# Designing a minibinder for a Faecalibacterium four helix bundle protein

The target is a four helix bundle protein from Faecalibacterium.

Target sequence: MREDKLAERSMEFAVQIIELTKTLRMRKEFIMANQIGRSGTSIGANIREAHYAQSRDDFVSKLEIALKEANETDYWLELLFRTGYLPDQQFRQLRAQCVELRVLLIASCRTAKQKPHS

Starting binder sequence: NAFYEALEDLSLEELLIFFDSSLQRLVERLAEAGDGGDDDDDDEDDEEEIREDIEYYSETLPAVAYWIKQFA

The predicted pose of the binder on its target:
Amino acid sequence: MREDKLAERSMEFAVQIIELTKTLRMRKEFIMANQIGRSGTSIGANIREAHYAQSRDDFVSKLEIALKEANETDYWLELLFRTGYLPDQQFRQLRAQCVELRVLLIASCRTAKQKPHS
Amino acid sequence: NAFYEALEDLSLEELLIFFDSSLQRLVERLAEAGDGGDDDDDDEDDEEEIREDIEYYSETLPAVAYWIKQFA
């Protein structure tokens, strides 16, 4: 089920983001660590809230928030790469995970929006 | 269907990244399925997850390939 995939992949990604923030803080980079830590873990948090949604609109709203967080996280990953804090291989791996989340979120939002009552 | 539509918005670079990641995941899950997945846990849930991932990535890779070909 795609919803189960969202939860699984977002948790995997969040774990990787937390490990990245630990490395950044050891290198005394706190600004981007705080930002990517928030945005990267918020993806999974909003996905979990969507699982408890009480309406289709609430479900879509939570997934759209998760998508915005994924887009923001993509920005921080690129900035970390361009500033030399994130090596090429690690950047590619994290971006791949972020792209997968974006794809799953977009697909889930489109499916939920395309189920009219009439 | 919505999955095919979701891939439409990706750039070629993003499609290639997603293809490579999806293929790696599929290969890992196929290797795990070959092991039998009998480490000592409740392996029924793990086997079902492995089968679901294999099915998911088996559907995903052709869809990504379809969109990559549109850039050719």

Every structure and every change in binding described here comes from computation, not from experiment.

## 1. p.Glu14Ser + p.Ile17Gln + p.Glu52Arg

The template, meaning the best design so far, is initially the starting binder. Its Glu14 lies against target Val99 and forms a salt bridge with Arg102, its Ile17 rests on Arg95 and Ala96, and its Glu52 grazes Lys5. Which is predicted to bind more tightly, mutant or template?

The template, so it stays. Ser14 hardly reaches the target, Gln17 shifts to target Val99, and Arg52 still only grazes Lys5. The lost salt bridge is a plausible cause, though the mutations are not separated.

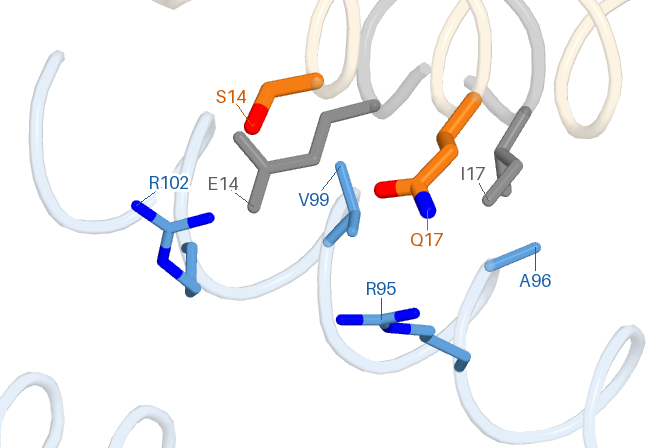
Binder p.Ile17Gln and p.Glu14Ser near target Arg95, Ala96, Val99 and Arg102, with old side chains gray, new ones orange and target residues blue. Each close-up shows one of several predicted models, with close polar atoms joined by dashes; a bond that most other predictions lack is treated as absent in the text.

## 2. p.Glu5Tyr + p.Ala6Gln + p.Tyr56Thr

Binder Glu5 hydrogen-bonds to target Arg110 through backbone and also to Gln114. Ala6 sits against target Ile106 and Ala107, and Tyr56 against Lys5 and Leu104. Is this mutant expected to bind more tightly or more loosely?

More loosely, and it is dropped. It cannot be placed reliably on the target, so any of these mutations could be responsible.

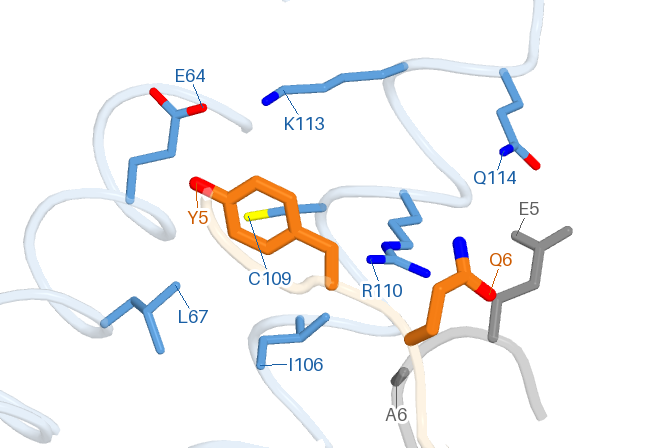
p.Glu5Tyr and p.Ala6Gln overlaid on the template's pose, near target Ile106, Arg110 and Gln114.

## 3. p.Glu14Met

Glu14, in binder helix 2, touches target Val99 and pairs with Arg102. Where does the methionine mutant stand against the template in predicted binding?

Far behind, with no dependable binding position, so Glu14 stays. Methionine could still offer a nonpolar surface to the valine, but like serine it has no charge for the arginine. The salt bridge therefore probably matters.

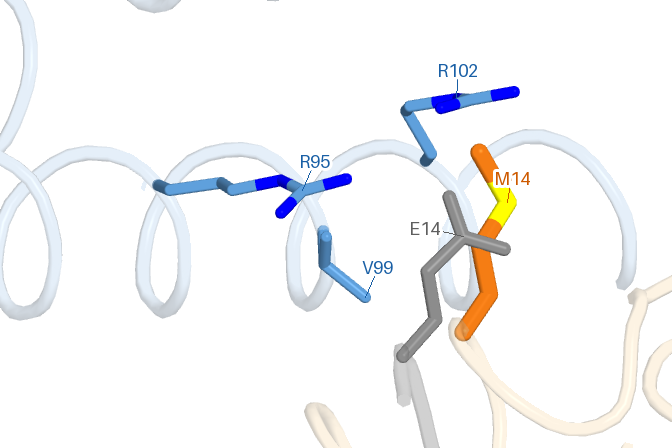
p.Glu14Met beside target Arg95, Val99 and Arg102.

## 4. p.Phe18Pro + p.Glu49Met + p.Tyr56Ile

Binder Phe18 covers target Val99, Glu100 and Val103. Glu49 lies near the similarly charged target Glu8, and Tyr56 leans on Lys5 and Leu104. In which direction, if any, does computed binding move?

Sharply downward, and the template stands. The mutant's placement is uncertain. Removing both aromatic rings and putting proline into helix 2 could each do harm, but their shares are unknown.

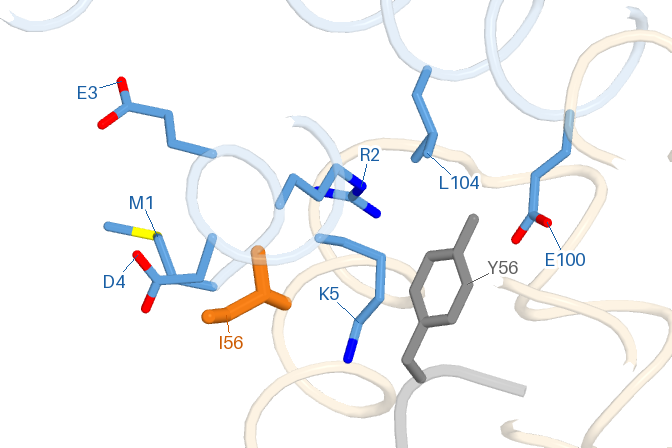
p.Tyr56Ile overlaid on the template's pose, near target Lys5, Glu100 and Leu104.

## 5. p.Ala6Leu

Ala6, in binder helix 1, nestles against target Ile106 and Ala107. Does leucine here give the target a stronger predicted partner?

No, a much weaker one, which is discarded. No trustworthy arrangement of the complex emerges. The helices probably approach too closely for a large side chain, even a hydrophobic one, which would also fit the glutamine in mutant 2.

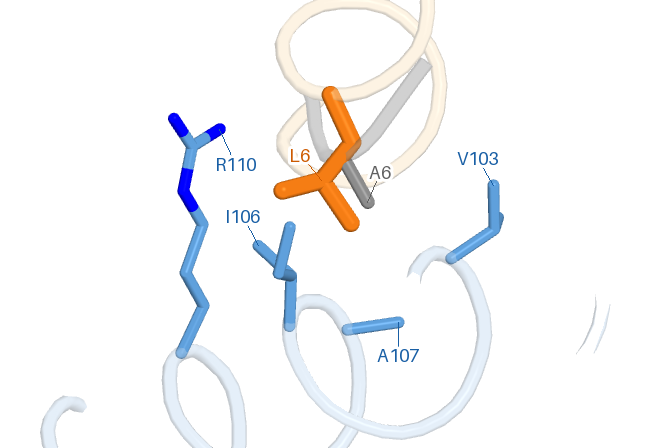
p.Ala6Leu beside target Val103, Ile106, Ala107 and Arg110.

## 6. p.Leu7Gln

Binder Leu7, also in helix 1, rests on target Val103. Does glutamine improve modelled recognition of the target?

No, recognition worsens greatly, and Leu7 is retained. The mutant has no well-defined position on the target. Leucine's shape and nonpolar surface probably suit the valine, which offers an amide no side-chain hydrogen bond.

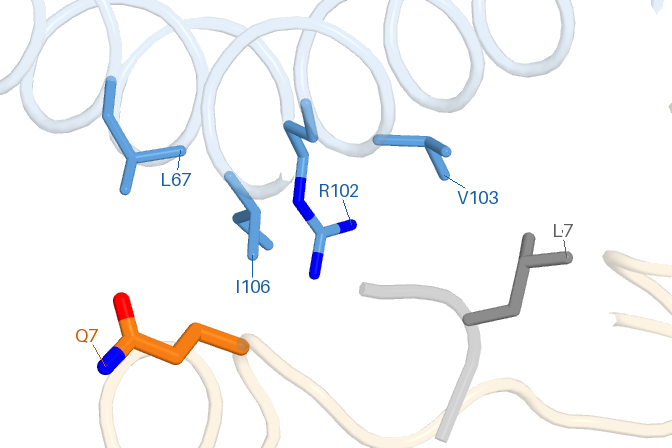
p.Leu7Gln overlaid on the template's pose, near target Arg102, Val103 and Ile106.

## 7. p.Asp53Pro

Asp53, in binder helix 3, forms salt bridges with target Lys5 and Arg9, although it is also near Glu8. Of this mutant and the template, which has the tighter predicted binding?

The template, which remains. Pro53 makes no lasting contact, binder Tyr56 leaves target Lys5, and binder Tyr57 loses its hydrogen bond to Glu100. Losing the acid probably hurts, and proline may also distort the helix.

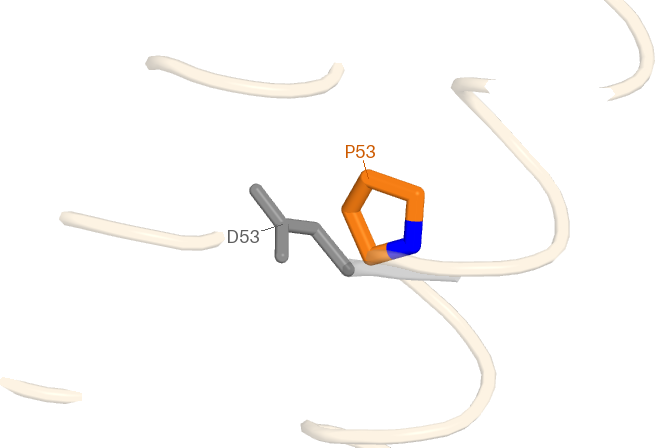
p.Asp53Pro, with the template laid onto the mutant's pose and no target residue close enough to draw.

## 8. p.Glu8Val + p.Glu13Asp + p.Glu49Met

Binder Glu8 only brushes target Arg110, binder Glu13 pairs with Arg95, and binder Glu49 sits near the target's own Glu8. Is predicted binding tighter or looser with these mutations?

Neither; it is about the same, so the template is unchanged. Val8 and Met49 hardly touch the target, the shorter Asp13 loses its salt bridge, and binder Asp9 loses one with target Arg110. These pairs may be dispensable, or relief of the repulsion at position 49 may offset their loss.

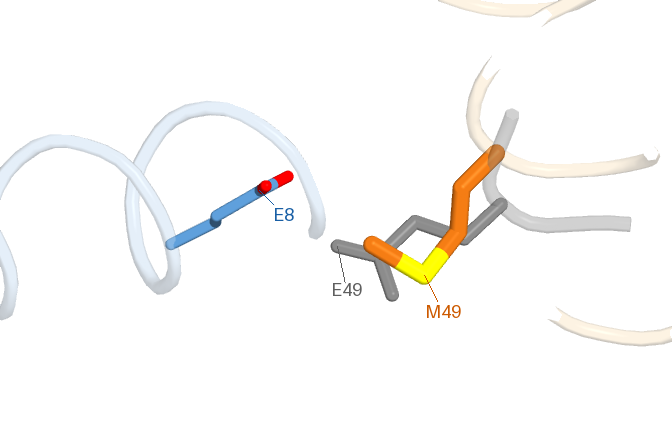
p.Glu49Met beside target Glu8.

## 9. p.Leu7Val + p.Ile17Tyr + p.Phe18Arg

Binder Leu7 meets target Val103, Ile17 meets Arg95 and Ala96, and Phe18 spans Val99, Glu100 and Val103. Where does this mutant fall in predicted binding?

Far behind the template, and it is set aside. Its placement is unreliable. Reshaping so much of the nonpolar contact and adding a charge beside the target's valines probably spoils the fit, but no single mutation can be blamed.

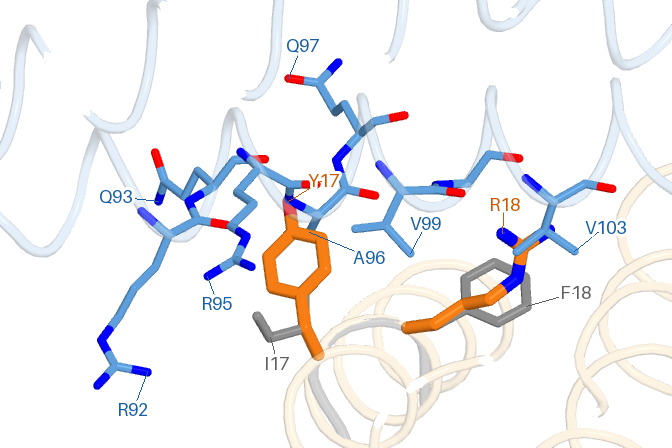
p.Phe18Arg and p.Ile17Tyr overlaid on the template's pose, near target Arg95, Ala96, Val99 and Val103.

## 10. p.Tyr57Leu

Tyr57, in binder helix 3, hydrogen-bonds to target Arg9 and Glu100. Which way, if at all, does leucine shift computed binding?

Downward, so Tyr57 stays. Leu57 keeps no stable contact, and other contacts rearrange: binder Glu49 replaces Asp53 as the partner of target Lys5, and binder Leu7 leaves Val103. The reach and hydroxyl of tyrosine probably help hold this helix in place.

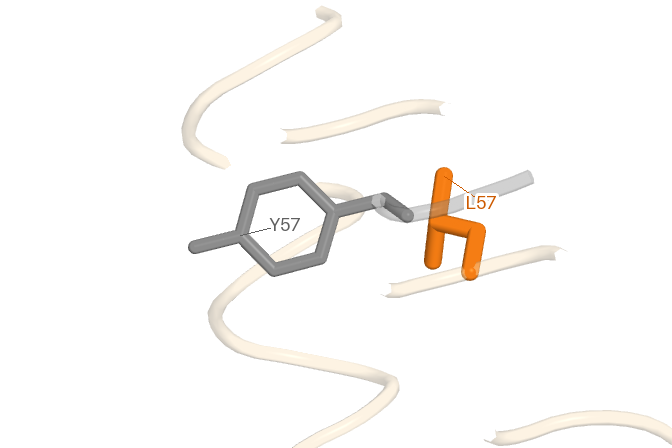
p.Tyr57Leu, with the template laid onto the mutant's pose and no target residue near enough to show.

## 11. p.Gln24Arg

Gln24, in binder helix 2, has no persistent contact with the target. Is the arginine mutant expected to be a stronger partner?

Yes, a much stronger one, and it becomes the template. Arg24 makes no persistent contact either. Elsewhere, binder Ala6 gains target Val103, Leu10 gains Val99, and Glu5 replaces Asp9 in the salt bridge with Arg110, while a few other contacts disappear. The effect may be indirect, and the contacts do not explain its size.

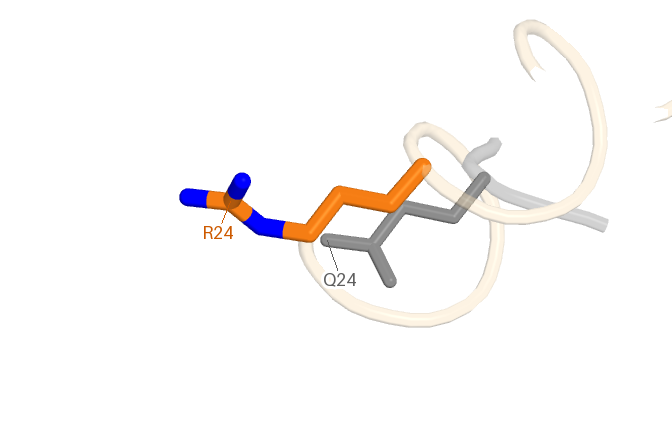
p.Gln24Arg, with no target residue close enough to draw.

## 12. p.Leu10Phe

Leu10, in the loop between binder helices 1 and 2, touches target Val99 and Val103. Does phenylalanine improve predicted recognition?

Yes, recognition improves, and the mutation joins Arg24 in the template. Phe10 keeps those contacts and extends to target Arg102 and Ile106, while binder Ile17 regains Arg95. The broader ring probably covers nonpolar surface that leucine leaves exposed.

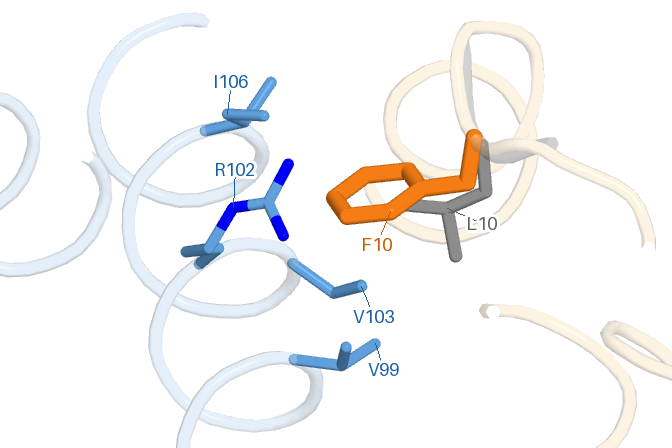
p.Leu10Phe beside target Val99, Arg102, Val103 and Ile106.

## 13. p.Asn1Asp

Asn1, at the binder's N-terminus, makes no regular contact with the target. Which is modelled to bind more tightly, mutant or template?

Neither; they look equivalent, and Asn1 stays. Asp1 also finds no partner, which probably explains the indifference. Binder Asp9 regains its salt bridge with target Arg110 and Glu5 stops lying against that arginine, without apparent net effect.

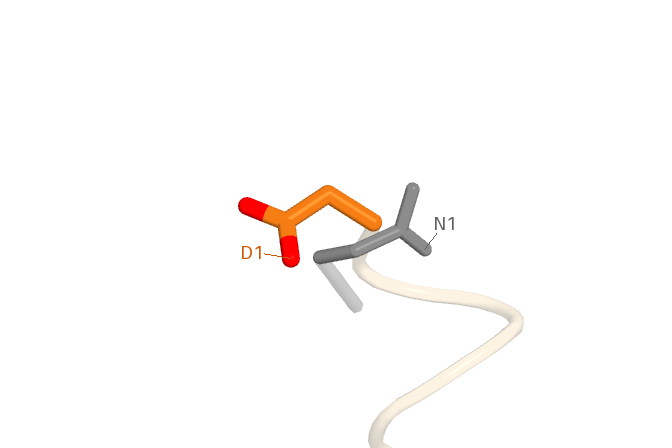
p.Asn1Asp, with no target residue near enough to show.

## 14. p.Ile17Val + p.Phe18Tyr + p.Asp53Ile

Binder Ile17 rests on target Arg95 and Ala96, Phe18 now rests on Val99 and Glu100, and Asp53 pairs with Lys5 and Arg9. Should we expect tighter or looser binding?

Much looser, by prediction, so the template is kept. No credible docking position emerges. Losing the acid is a likely contributor, as in mutant 7, but the smaller Val17 and the added hydroxyl of Tyr18 may also count.

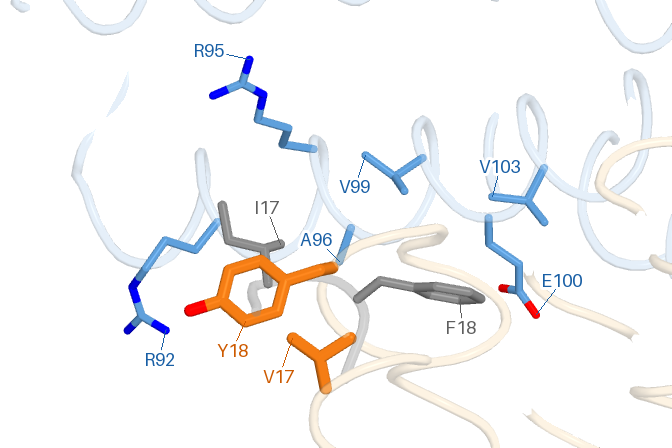
p.Phe18Tyr and p.Ile17Val overlaid on the template's pose, near target Arg95, Ala96, Val99 and Glu100.

## 15. p.Gly36His

Gly36, in binder helix 2, makes no sustained contact with the target. Where does the histidine mutant stand in predicted binding?

Level with the template, which keeps its glycine. His36 makes no sustained contact either, so the extra bulk probably lies clear of the interface.

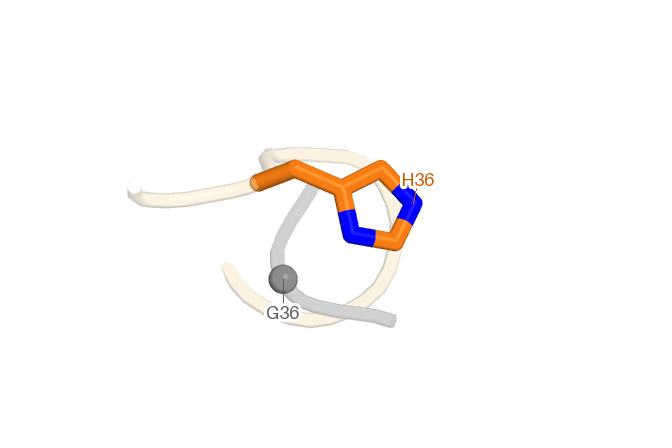
p.Gly36His, with no target residue close enough to draw.

## 16. p.Phe18Asn + p.Glu52Lys + p.Tyr57Lys

Binder Phe18 lies on target Val99 and Glu100, Glu52 skims Lys5, and Tyr57 now hydrogen-bonds only to Arg9. What direction, if any, does computed binding take?

Steeply downward, and nothing is carried forward. The mutant cannot be positioned with confidence. Asparagine gives up a hydrophobic ring, and the new lysines may be repelled by target Lys5 and Arg9, though these effects cannot be told apart.

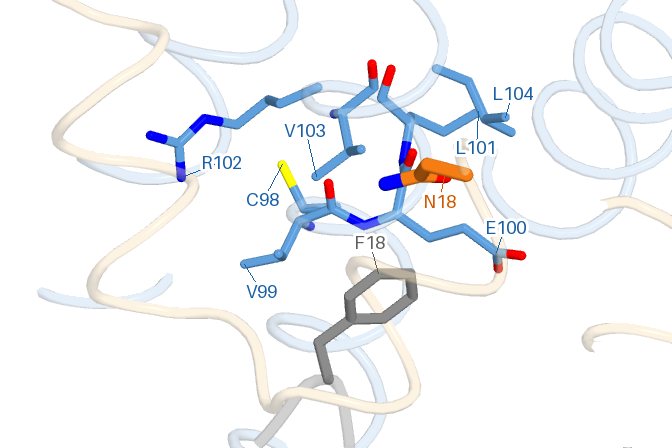
p.Phe18Asn overlaid on the template's pose, near target Val99, Glu100 and Val103.

## 17. p.Glu5Pro

Glu5, in binder helix 1, now lies along target Arg110 and forms a salt bridge with it. Does proline make the binder a stronger predicted partner?

No, a far weaker one, so Glu5 remains. The geometry of the complex is uncertain. Proline, like the tyrosine in mutant 2, removes an acid beside the arginine, and it may additionally disturb the helix backbone.

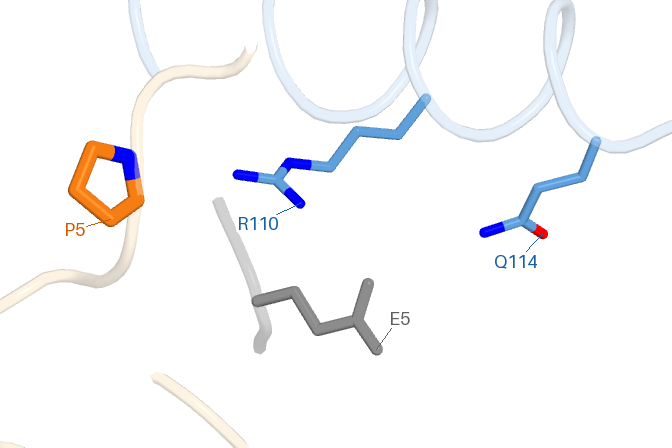
p.Glu5Pro overlaid on the template's pose, near target Arg110 and Gln114.

## 18. p.Leu7Ile + p.Asp9Gly + p.Phe18Tyr

Binder Leu7 touches target Val103, Asp9 has no stable partner, and Phe18 touches Val99 and Glu100. Do these mutations improve modelled recognition?

No, it worsens greatly, and the template holds. The mutant lacks a reliable placement. Isoleucine and tyrosine look conservative, but a shifted branch or an extra hydroxyl may upset a close fit, and glycine may loosen helix 1. The cause is not isolated.

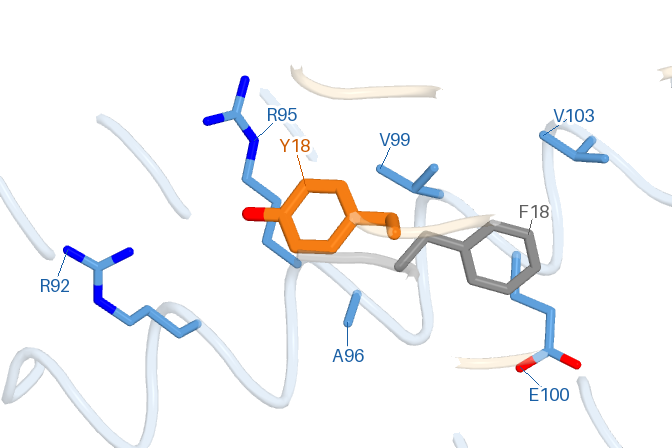
p.Phe18Tyr near target Ala96, Val99, Glu100 and Val103.

## 19. p.Ala2Asn + p.Ser21Tyr + p.Tyr66Ala

Binder Ala2 sits on target Ala107, Ser21 just grazes Ala96, and Tyr66 has no lasting target contact. Which has the tighter predicted binding, mutant or template?

The mutant, and its mutations are all kept. Asn2 retains target Ala107, reaches Arg110 and hydrogen-bonds to Thr111 and Gln114. Tyr21 spreads over target Gln93, Ala96 and Gln97, while Ala66 makes no regular contact. Binder Arg24 now hydrogen-bonds to target Gln93, and Tyr57 again to Glu100. Extending both ends of the contact surface probably helps, but no mutation can be credited alone.

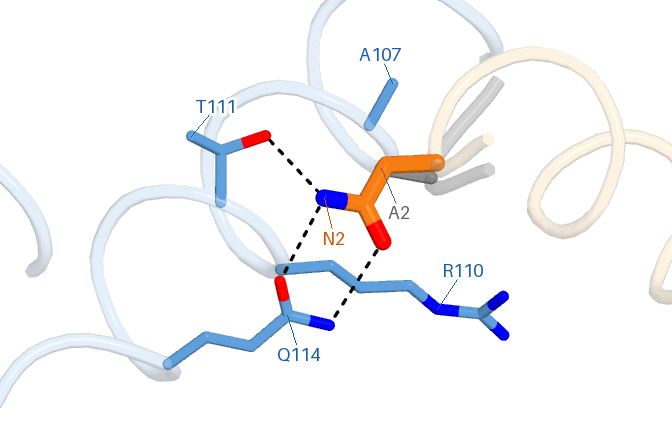
p.Ala2Asn beside target Ala107, Arg110, Thr111 and Gln114.

## What the predictions favor

The best design is mutant 19, which carries p.Ala2Asn + p.Leu10Phe + p.Ser21Tyr + p.Gln24Arg + p.Tyr66Ala. It is predicted to bind far better than the starting binder, with a confidently modelled interface.

Final binder sequence: NNFYEALEDFSLEELLIFFDYSLRRLVERLAEAGDGGDDDDDDEDDEEEIREDIEYYSETLPAVAAWIKQFA

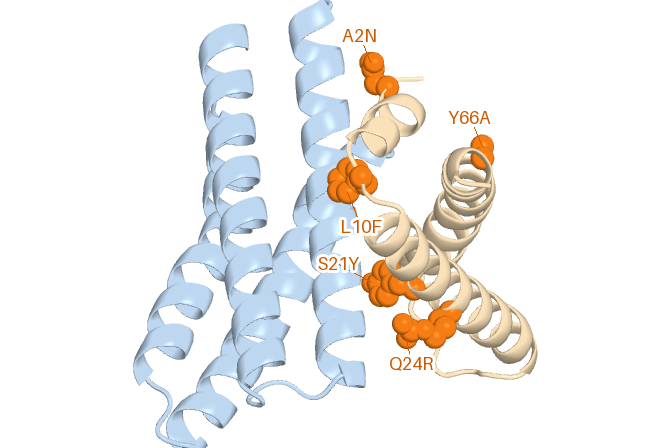
The final complex, with the target pale blue, the binder pale orange and side chains that differ from the start as orange spheres.

The predictions favor a close hydrophobic fit along target Val99, Val103, Ile106 and Ala107. On the binder, that means a small alanine at 6, leucine at 7 and phenylalanine at 10. Ile17 and Phe18 also look worth keeping, although they are only mutated in combinations.

Around that strip, they favor acids facing the target's basic residues: binder Glu14 for Arg102, Asp53 for Lys5 and Arg9, and Glu5 near Arg110. Binder Tyr57 supplies hydrogen bonds to target Arg9 and Glu100, and Tyr56, never tested alone, covers Lys5 and Leu104. At the edges, binder Arg24 is favored on its own, for unclear reasons, while Asn2 and Tyr21 are supported only as a set with Ala66.

The predictions argue against bulk at binder position 6, a polar side chain at 7, loss of the acid at 14 or the tyrosine at 57, and proline in the contacting helices. The mutations tried at binder positions 1 and 36 make little predicted difference.